# Sequence variants of a minibinder against a probable Aeropyrum dUTPase

Target, a probable deoxyuridine 5'-triphosphate nucleotidohydrolase from Aeropyrum: MFLSGRDLVLLGVVKGHSNGAIQPAGVDLSVGEIESLADAGFLGEEDKIMPKGDRIQCEYGVCELEPGAYRLRFNEVVSIPPGHVGFCFPRSSLLRMGCYLGCAVWDPGYTGRGQAMLLVANPHGLRLEMGSRIAQLVVARVEGPLTSLYKGDYQGEGL

Starting minibinder, 65 residues: SSFEEEVARIQEAQNNIFLLVIAAFSGDDGVDEAIDEIDRRLEGVSPPIAEILKDQLRAILEARQ

Predicted starting complex, target first:
Amino acid sequence: MFLSGRDLVLLGVVKGHSNGAIQPAGVDLSVGEIESLADAGFLGEEDKIMPKGDRIQCEYGVCELEPGAYRLRFNEVVSIPPGHVGFCFPRSSLLRMGCYLGCAVWDPGYTGRGQAMLLVANPHGLRLEMGSRIAQLVVARVEGPLTSLYKGDYQGEGL
Amino acid sequence: SSFEEEVARIQEAQNNIFLLVIAAFSGDDGVDEAIDEIDRRLEGVSPPIAEILKDQLRAILEARQ
């Protein structure tokens, strides 16, 4: 049901992985870009307006983050095959530092550089190096007939 | 189906781990009981995925010390 990390790379589900990223059951994803949120978002029954983000400037590739919620984009391009779904989990090191990644389900047919919410709950903040492996993507085959492919607003994001 | 049940257990575990991170860094005394309950509910999850989530629980426990 779940694909191996090796198969995720071989099948082109994950492109641009870093050294040491292949895990037995998944592939690690790395930090690409981080934004602070600059205004309120809107979530309606039929539409949505994403909050604007201000890109965090990182001196010598290291971002110093105060406590708060941030919008994080991964470096890797993820292409979820038809009949599959993806899940994303923060690496345990991030949790040990008092932080978390809020990840949504990755739908069949999605392609893009994914986003997650980075939560810095540690009152002393987090220093985060760009390109660090921060999450693990796992992909499961959905049993049953495929009914639709992803056509949402995020298709091709970050490309 | 058993797949839909497994997806639900994974999502529930992730949500509870998220709340545990907040509780652990706010000094909440109930974190140990919550960790034990989440660990029990992972017994029905595919071993590679359960291991990822158990590693996250261990990380929270270590970060509290």

The site is a largely hydrophobic surface built around target Phe87, Phe89 and Tyr100, bordered by target Phe2 and a helix bearing Leu95 and Arg96. Binder helices 1 and 3 cover it. Binder Gln14 and Gln56 hydrogen-bond to the target backbone, and binder Glu62 forms a salt bridge with target Arg96.

All structures and mutational effects are computed by structure prediction rather than measured. Each variant is made from, and compared with, the best design so far, called the reference. Mutations always refer to the binder.

## 1. F3Y/I52Y/Q56V/E62F

F3Y/I52Y/Q56V/E62F ranks worse than the starting design, which remains the reference. The variant cannot be placed reliably, so interpretation rests on the old contacts. Valine cannot reproduce the hydrogen bond from binder Gln56 to target Pro90, nor phenylalanine the salt bridge to target Arg96. The tyrosines bring hydroxyls to nonpolar contacts with target Val85 and Phe89. Any of these could contribute.

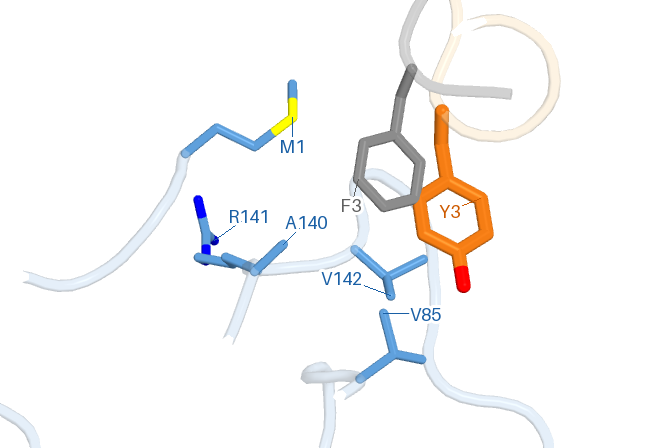
F3Y overlaid on the reference pose, with the old side chain gray, the new one orange and target residues, including Val85 and Val142, blue. The close-ups each come from a single predicted structure, whose polar contacts are dashed; the description keeps to bonds found in a majority of the models.

## 2. I60E/A63I

Predicted affinity is lower for I60E/A63I, and its binding mode is uncertain. In the reference, binder Ile60 rests on target Leu95 and binder Ala63 on target Arg96. A carboxylate probably suits the leucine poorly, although its effect cannot be separated from the added bulk at position 63.

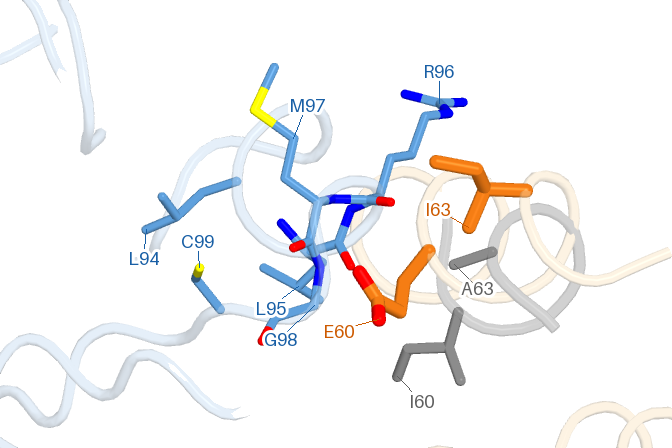
I60E and A63I superimposed on the reference pose, beside target Leu95, Arg96 and Gly98.

## 3. E6M

E6M ranks better and becomes the reference. Both glutamate and methionine at this helix 1 position only graze target Phe2. Elsewhere, binder Ile49 gains contact with target Phe87, while binder Phe3 loses target Ala140. Removing a charge beside a hydrophobic patch may help, but the direct contacts do not explain the gain.

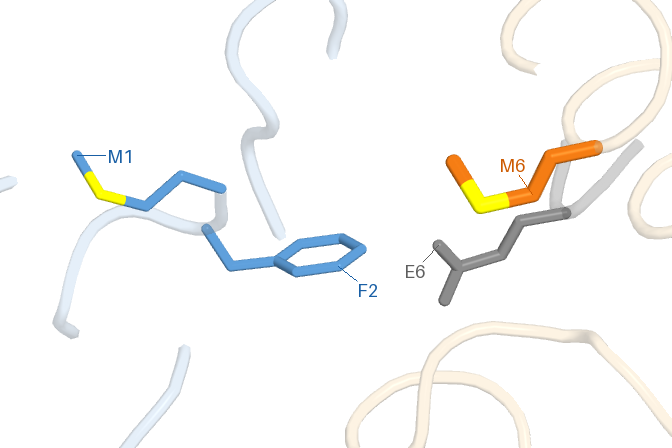
E6M with target Met1 and Phe2.

## 4. F3W/Q14E/I49D

F3W/Q14E/I49D ranks far worse and yields no dependable model of the complex. In the reference, binder Ile49 nestles among target Phe2, Phe87, Phe89 and Val138, where an aspartate would likely be costly to bury. Glutamate lacks the amide donor with which binder Gln14 bonds to the target Cys88 backbone, and tryptophan may crowd target Val85 and Val142.

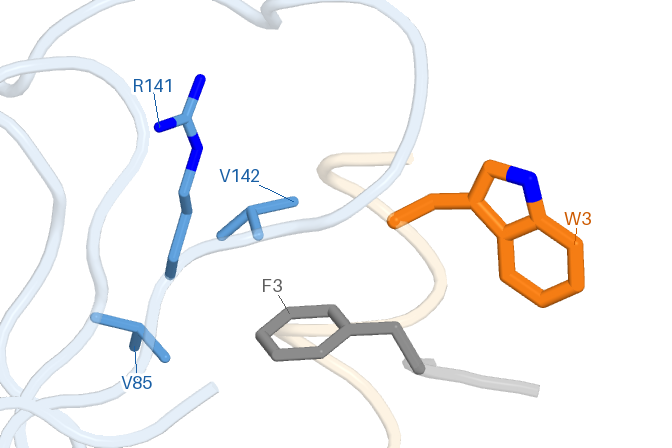
F3W overlaid on the reference pose, near target Val85, Arg141 and Val142.

## 5. D29R/Q56N

With D29R/Q56N, predicted affinity is lower and the binder's placement is unresolved. Binder Asp29 lies in a loop without persistent target contact, whereas binder Gln56 touches target Leu95 and bonds to the Pro90 backbone. The variant reverses a charge and shortens an amide side chain; the contacts do not establish which matters.

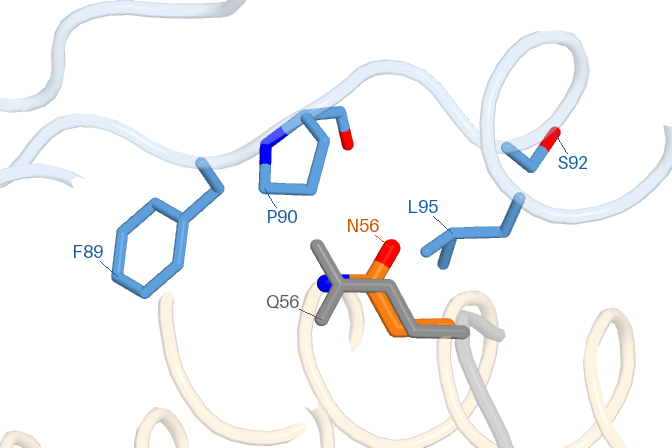
Q56N with target Phe89, Pro90, Ser92 and Leu95.

## 6. F25T/Q56N/A63L

F25T/Q56N/A63L ranks better, and all three mutations are carried forward. Binder Thr25 keeps the contact with target Gly98 using a much smaller side chain, and binder Leu63 reaches that glycine, whereas alanine met target Arg96. Binder Asn56 retains target Leu95 but lacks the Pro90 hydrogen bond in this model.

Glycine leaves the backbone accessible, so a better fit around it is a plausible explanation. Q56N now appears in both a worse and a better variant, leaving its own effect unknown.

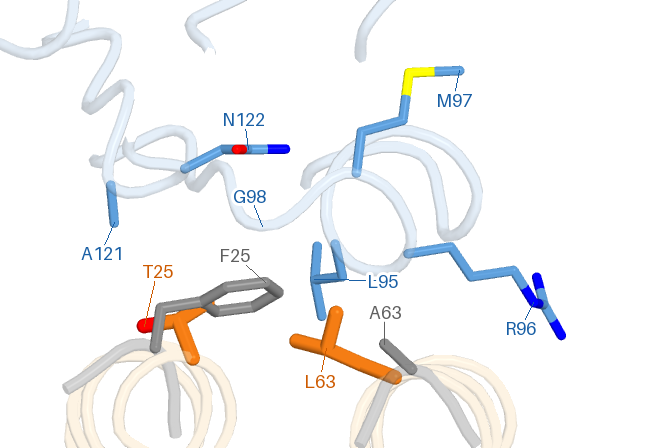
F25T and A63L around target Arg96, Gly98 and Ala121.

## 7. Q11Y/V21G/L63H

Predicted affinity is far lower for Q11Y/V21G/L63H, which has no reliable pose. Glycine removes the binder Val21 side chain that covers target Leu95 and Gly98, and may also destabilize helix 1. Histidine makes position 63 more polar, while tyrosine enlarges the side chain facing target Val105. Their separate costs are unknown.

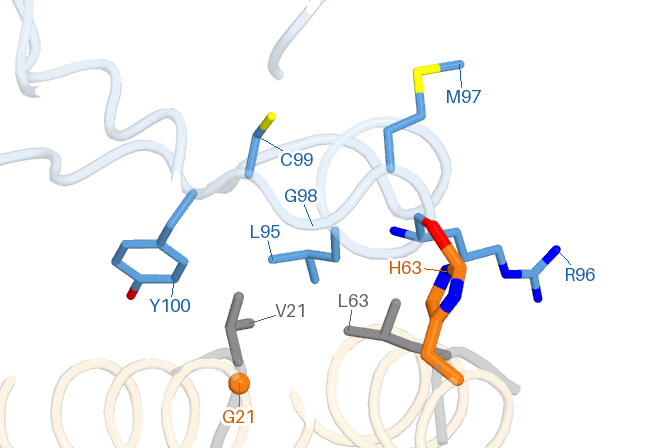
V21G and L63H with target Leu95, Gly98 and Tyr100.

## 8. F18M/S46A

F18M/S46A ranks far better and is the new reference. Binder Met18 stays on target Tyr100 but gives up the phenylalanine's contact with target Leu119, and binder Val21 gains target Cys99. In the loop before helix 3, binder Ala46 meets target Phe2, as serine did.

Flexible methionine may let helix 1 settle more comfortably, and alanine offers the aromatic ring a less polar partner. Neither mutation is tested alone.

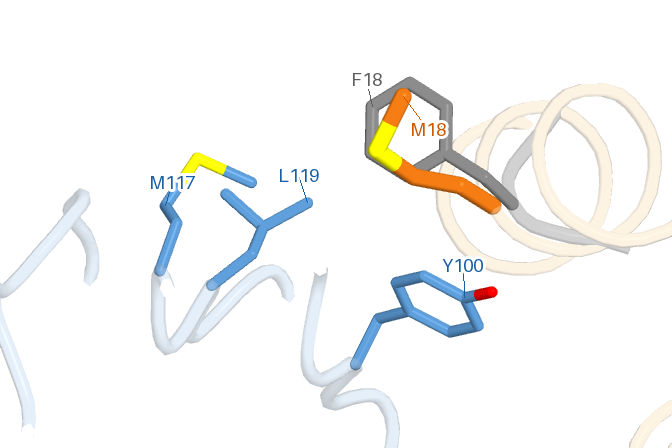
F18M with target Tyr100, Met117 and Leu119.

## 9. F3V/Q11Y

The F3V/Q11Y pair ranks far worse. Binder Tyr11 adds packing against target Phe87 and Ala104 and hydrogen bonds to the Ala104 and Val105 backbone. However, binder Val3 keeps target Val142 while losing Val85, and binder Ile60 leaves target Leu95. The lost packing may outweigh the additions, or the tyrosine, also present in variant 7, may itself be unfavorable.

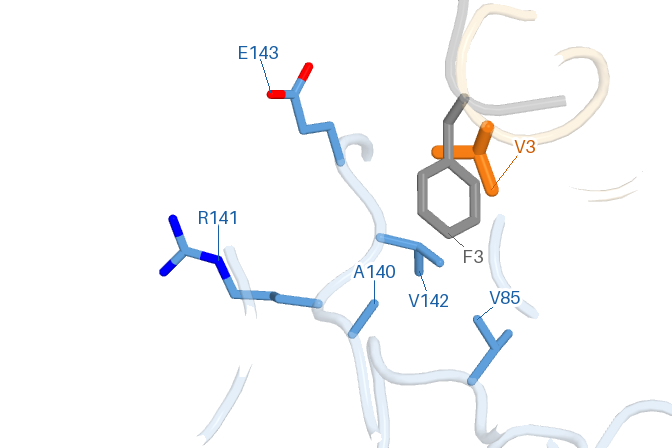
F3V near target Val85, Ala140 and Val142.

## 10. V7K/M18L/V21W

V7K/M18L/V21W has much lower predicted affinity. Binder Lys7 contacts target Val105 instead of Phe87, binder Leu18 keeps target Tyr100, and binder Trp21 spreads onto target Tyr100, Leu119 and Ala121. Meanwhile, binder Gln14 loses its backbone hydrogen bond to target Tyr100, and binder Ile17 and Ile22 lose target Tyr100 and Leu119, respectively. The bulky indole may gain its contacts by displacing its neighbors.

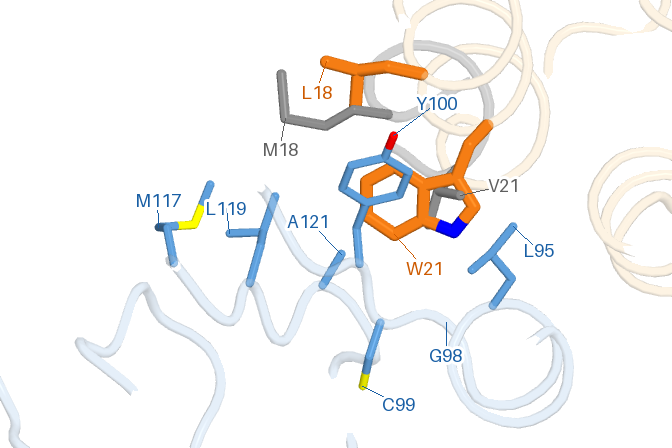
M18L and V21W with target Leu95, Tyr100, Leu119 and Ala121.

## 11. I60T

I60T alone ranks worse. The smaller, more polar threonine scarcely reaches target Leu95, which also loses binder Val21 while gaining binder Ala59. Binder Thr25 acquires a hydrogen bond to the target Ala121 backbone and contact with target Asn122. These additions apparently do not offset the poorer coverage of the leucine.

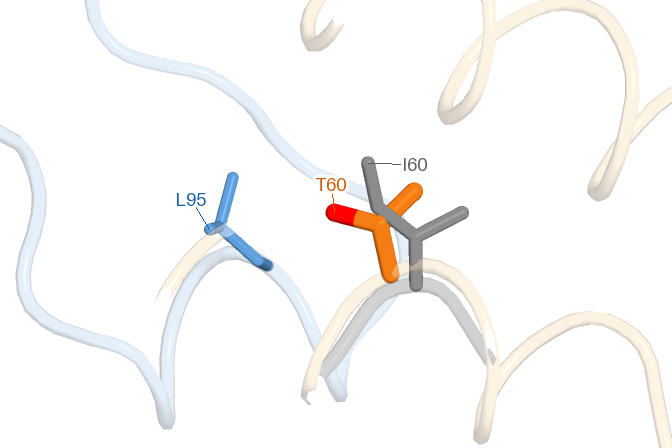
I60T beside target Leu95.

## 12. A46V/D55A/A59P

Predicted affinity is far lower with A46V/D55A/A59P. Binder Val46 still meets target Phe2, D55A removes a marginal contact with target Ser92, and binder Pro59 keeps target Arg96 but loses Ser92. Target Leu95 also loses binder Val21 and Ile60, and target Val138 loses binder Ile49. Such scattered losses would fit a proline-induced distortion of helix 3.

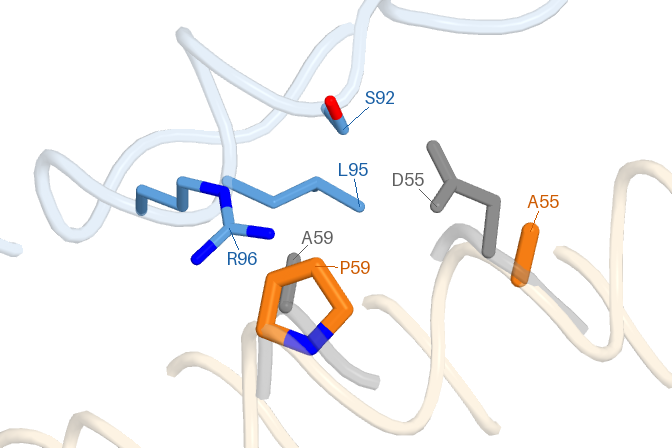
D55A and A59P with target Ser92, Leu95 and Arg96.

## 13. Q14S/N56K

Q14S/N56K ranks far worse, with no trustworthy binding geometry. Serine is probably too short to replace binder Gln14, which lies against target Phe89 while bonding to the Cys88 backbone. Lysine introduces a long, charged side chain where binder Asn56 meets target Leu95. Either could disrupt the interface.

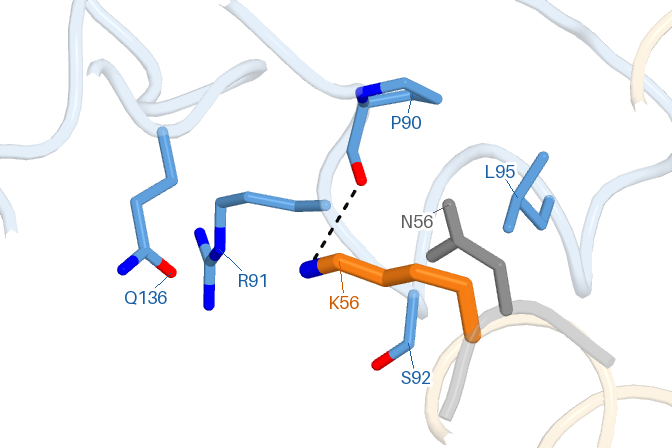
N56K among target Pro90, Arg91, Ser92 and Leu95.

## 14. G30D/A34L/R41N/I60T

G30D/A34L/R41N/I60T has higher predicted affinity and becomes the reference. The contact changes repeat those of variant 11, including the marginal contact of binder Thr60 with target Leu95 and the bond from binder Thr25 to target Ala121.

Because I60T alone ranks worse, the difference lies with the other three mutations as a group. Binder position 30, in a loop, and positions 34 and 41, in helix 2, have no lasting target contact before or after. They may act through the binder's own fold, but the interface contacts offer no explanation.

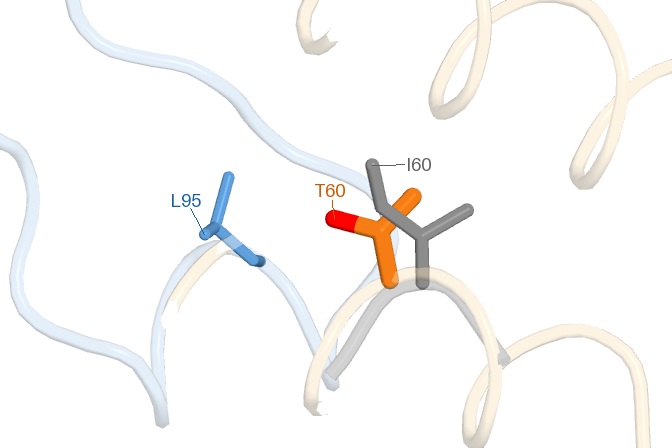
I60T in the four-mutation variant, with target Leu95.

## 15. S2A/Q11N/I52M/L63P

S2A/Q11N/I52M/L63P ranks far worse. Binder Met52 keeps target Phe89 and extends to Gln136 and Val138, while binder Ile49 loses that valine. Binder Asn11 only brushes target Val105, and binder position 2 stays off the interface. Binder Pro63 abandons target Gly98 and may fray helix 3. Closer contact between binder Thr60 and target Leu95 evidently does not compensate.

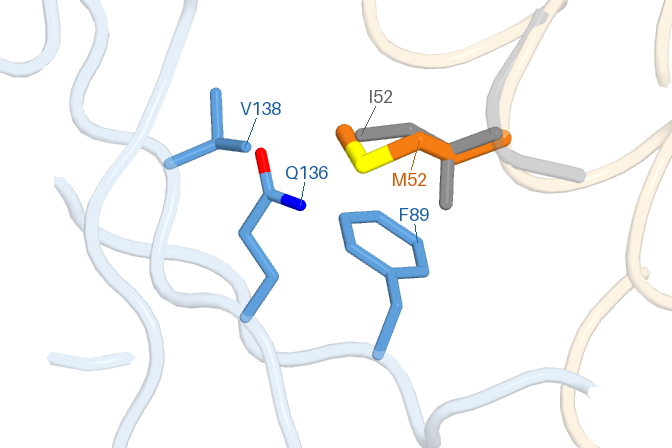
I52M with target Phe89, Gln136 and Val138.

## 16. V7A/Q14P/A46F/E62M

For V7A/Q14P/A46F/E62M, predicted affinity is much lower. Binder Pro14 retains contact with target Phe89 and Tyr100 but loses the Cys88 hydrogen bond, and may strain helix 1. Binder Met62 forfeits the salt bridge to target Arg96, although binder Leu63 now touches that arginine. Binder Ala7 hardly reaches target Phe87, while binder Phe46 stays on target Phe2. Several losses probably combine.

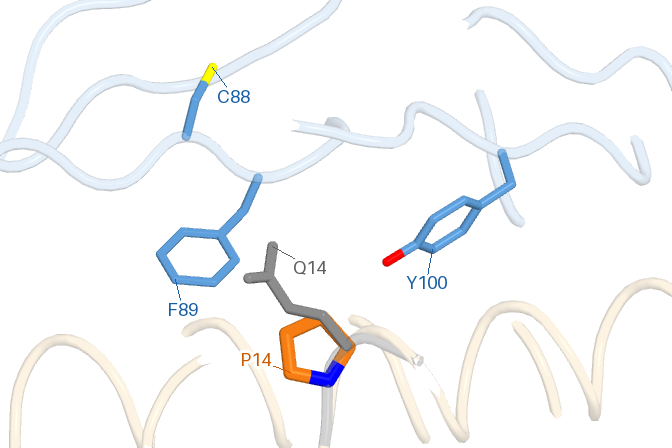
Q14P with target Cys88, Phe89 and Tyr100.

## 17. N16S

N16S leaves predicted affinity essentially unchanged and is not carried forward. Neither side chain at this helix 1 position steadily engages the target, consistent with a neutral exchange of small polar residues.

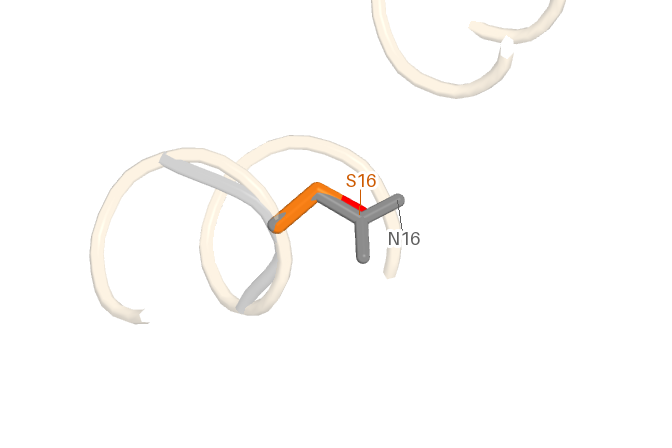
N16S, with no target residue near enough to be drawn.

## Final design and what the predictions favor

The best design is variant 14: SSFEEMVARIQEAQNNIMLLVIAATSGDDDVDELIDEIDRNLEGVAPPIAEILKDNLRATLELRQ

It carries E6M/F18M/F25T/G30D/A34L/R41N/S46A/Q56N/I60T/A63L and ranks far better than the start. Its interface is confidently predicted, and in the final model binder Asn56 does hydrogen-bond to the target Pro90 backbone.

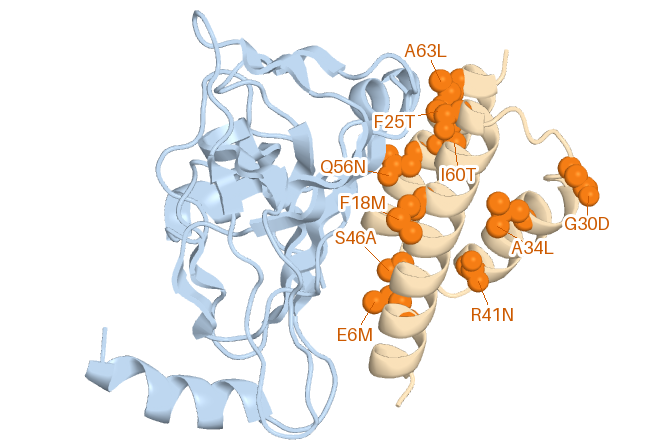
The final complex, with the target pale blue, the binder pale orange and side chains that differ from the start as orange spheres.

The predictions favor aliphatic side chains over target Phe87 and Phe89, supplied by binder Val7, Ile10, Ile49, Ile52 and Leu53. Binder Phe3 covers target Val85 and Val142, and small, nonpolar binder Ala46 meets target Phe2. Along target Gly98 to Tyr100, they favor moderate size, as in binder Ile17, Met18, Val21, Thr25 and Leu63.

The favored polar contacts come from binder Gln14 and Asn56, whose amides meet the target backbone, and binder Glu62, which pairs with target Arg96. Every variant replacing binder Gln14 ranks far worse, although each carries other mutations.

The predictions disfavor variants with charges at hydrophobic contacts, proline or glycine within the contacting helices, or large aromatics at binder positions 11 and 21, even when these add contacts. Most of these preferences are inferred from combined mutations, and residues away from the interface can also shift the ranking.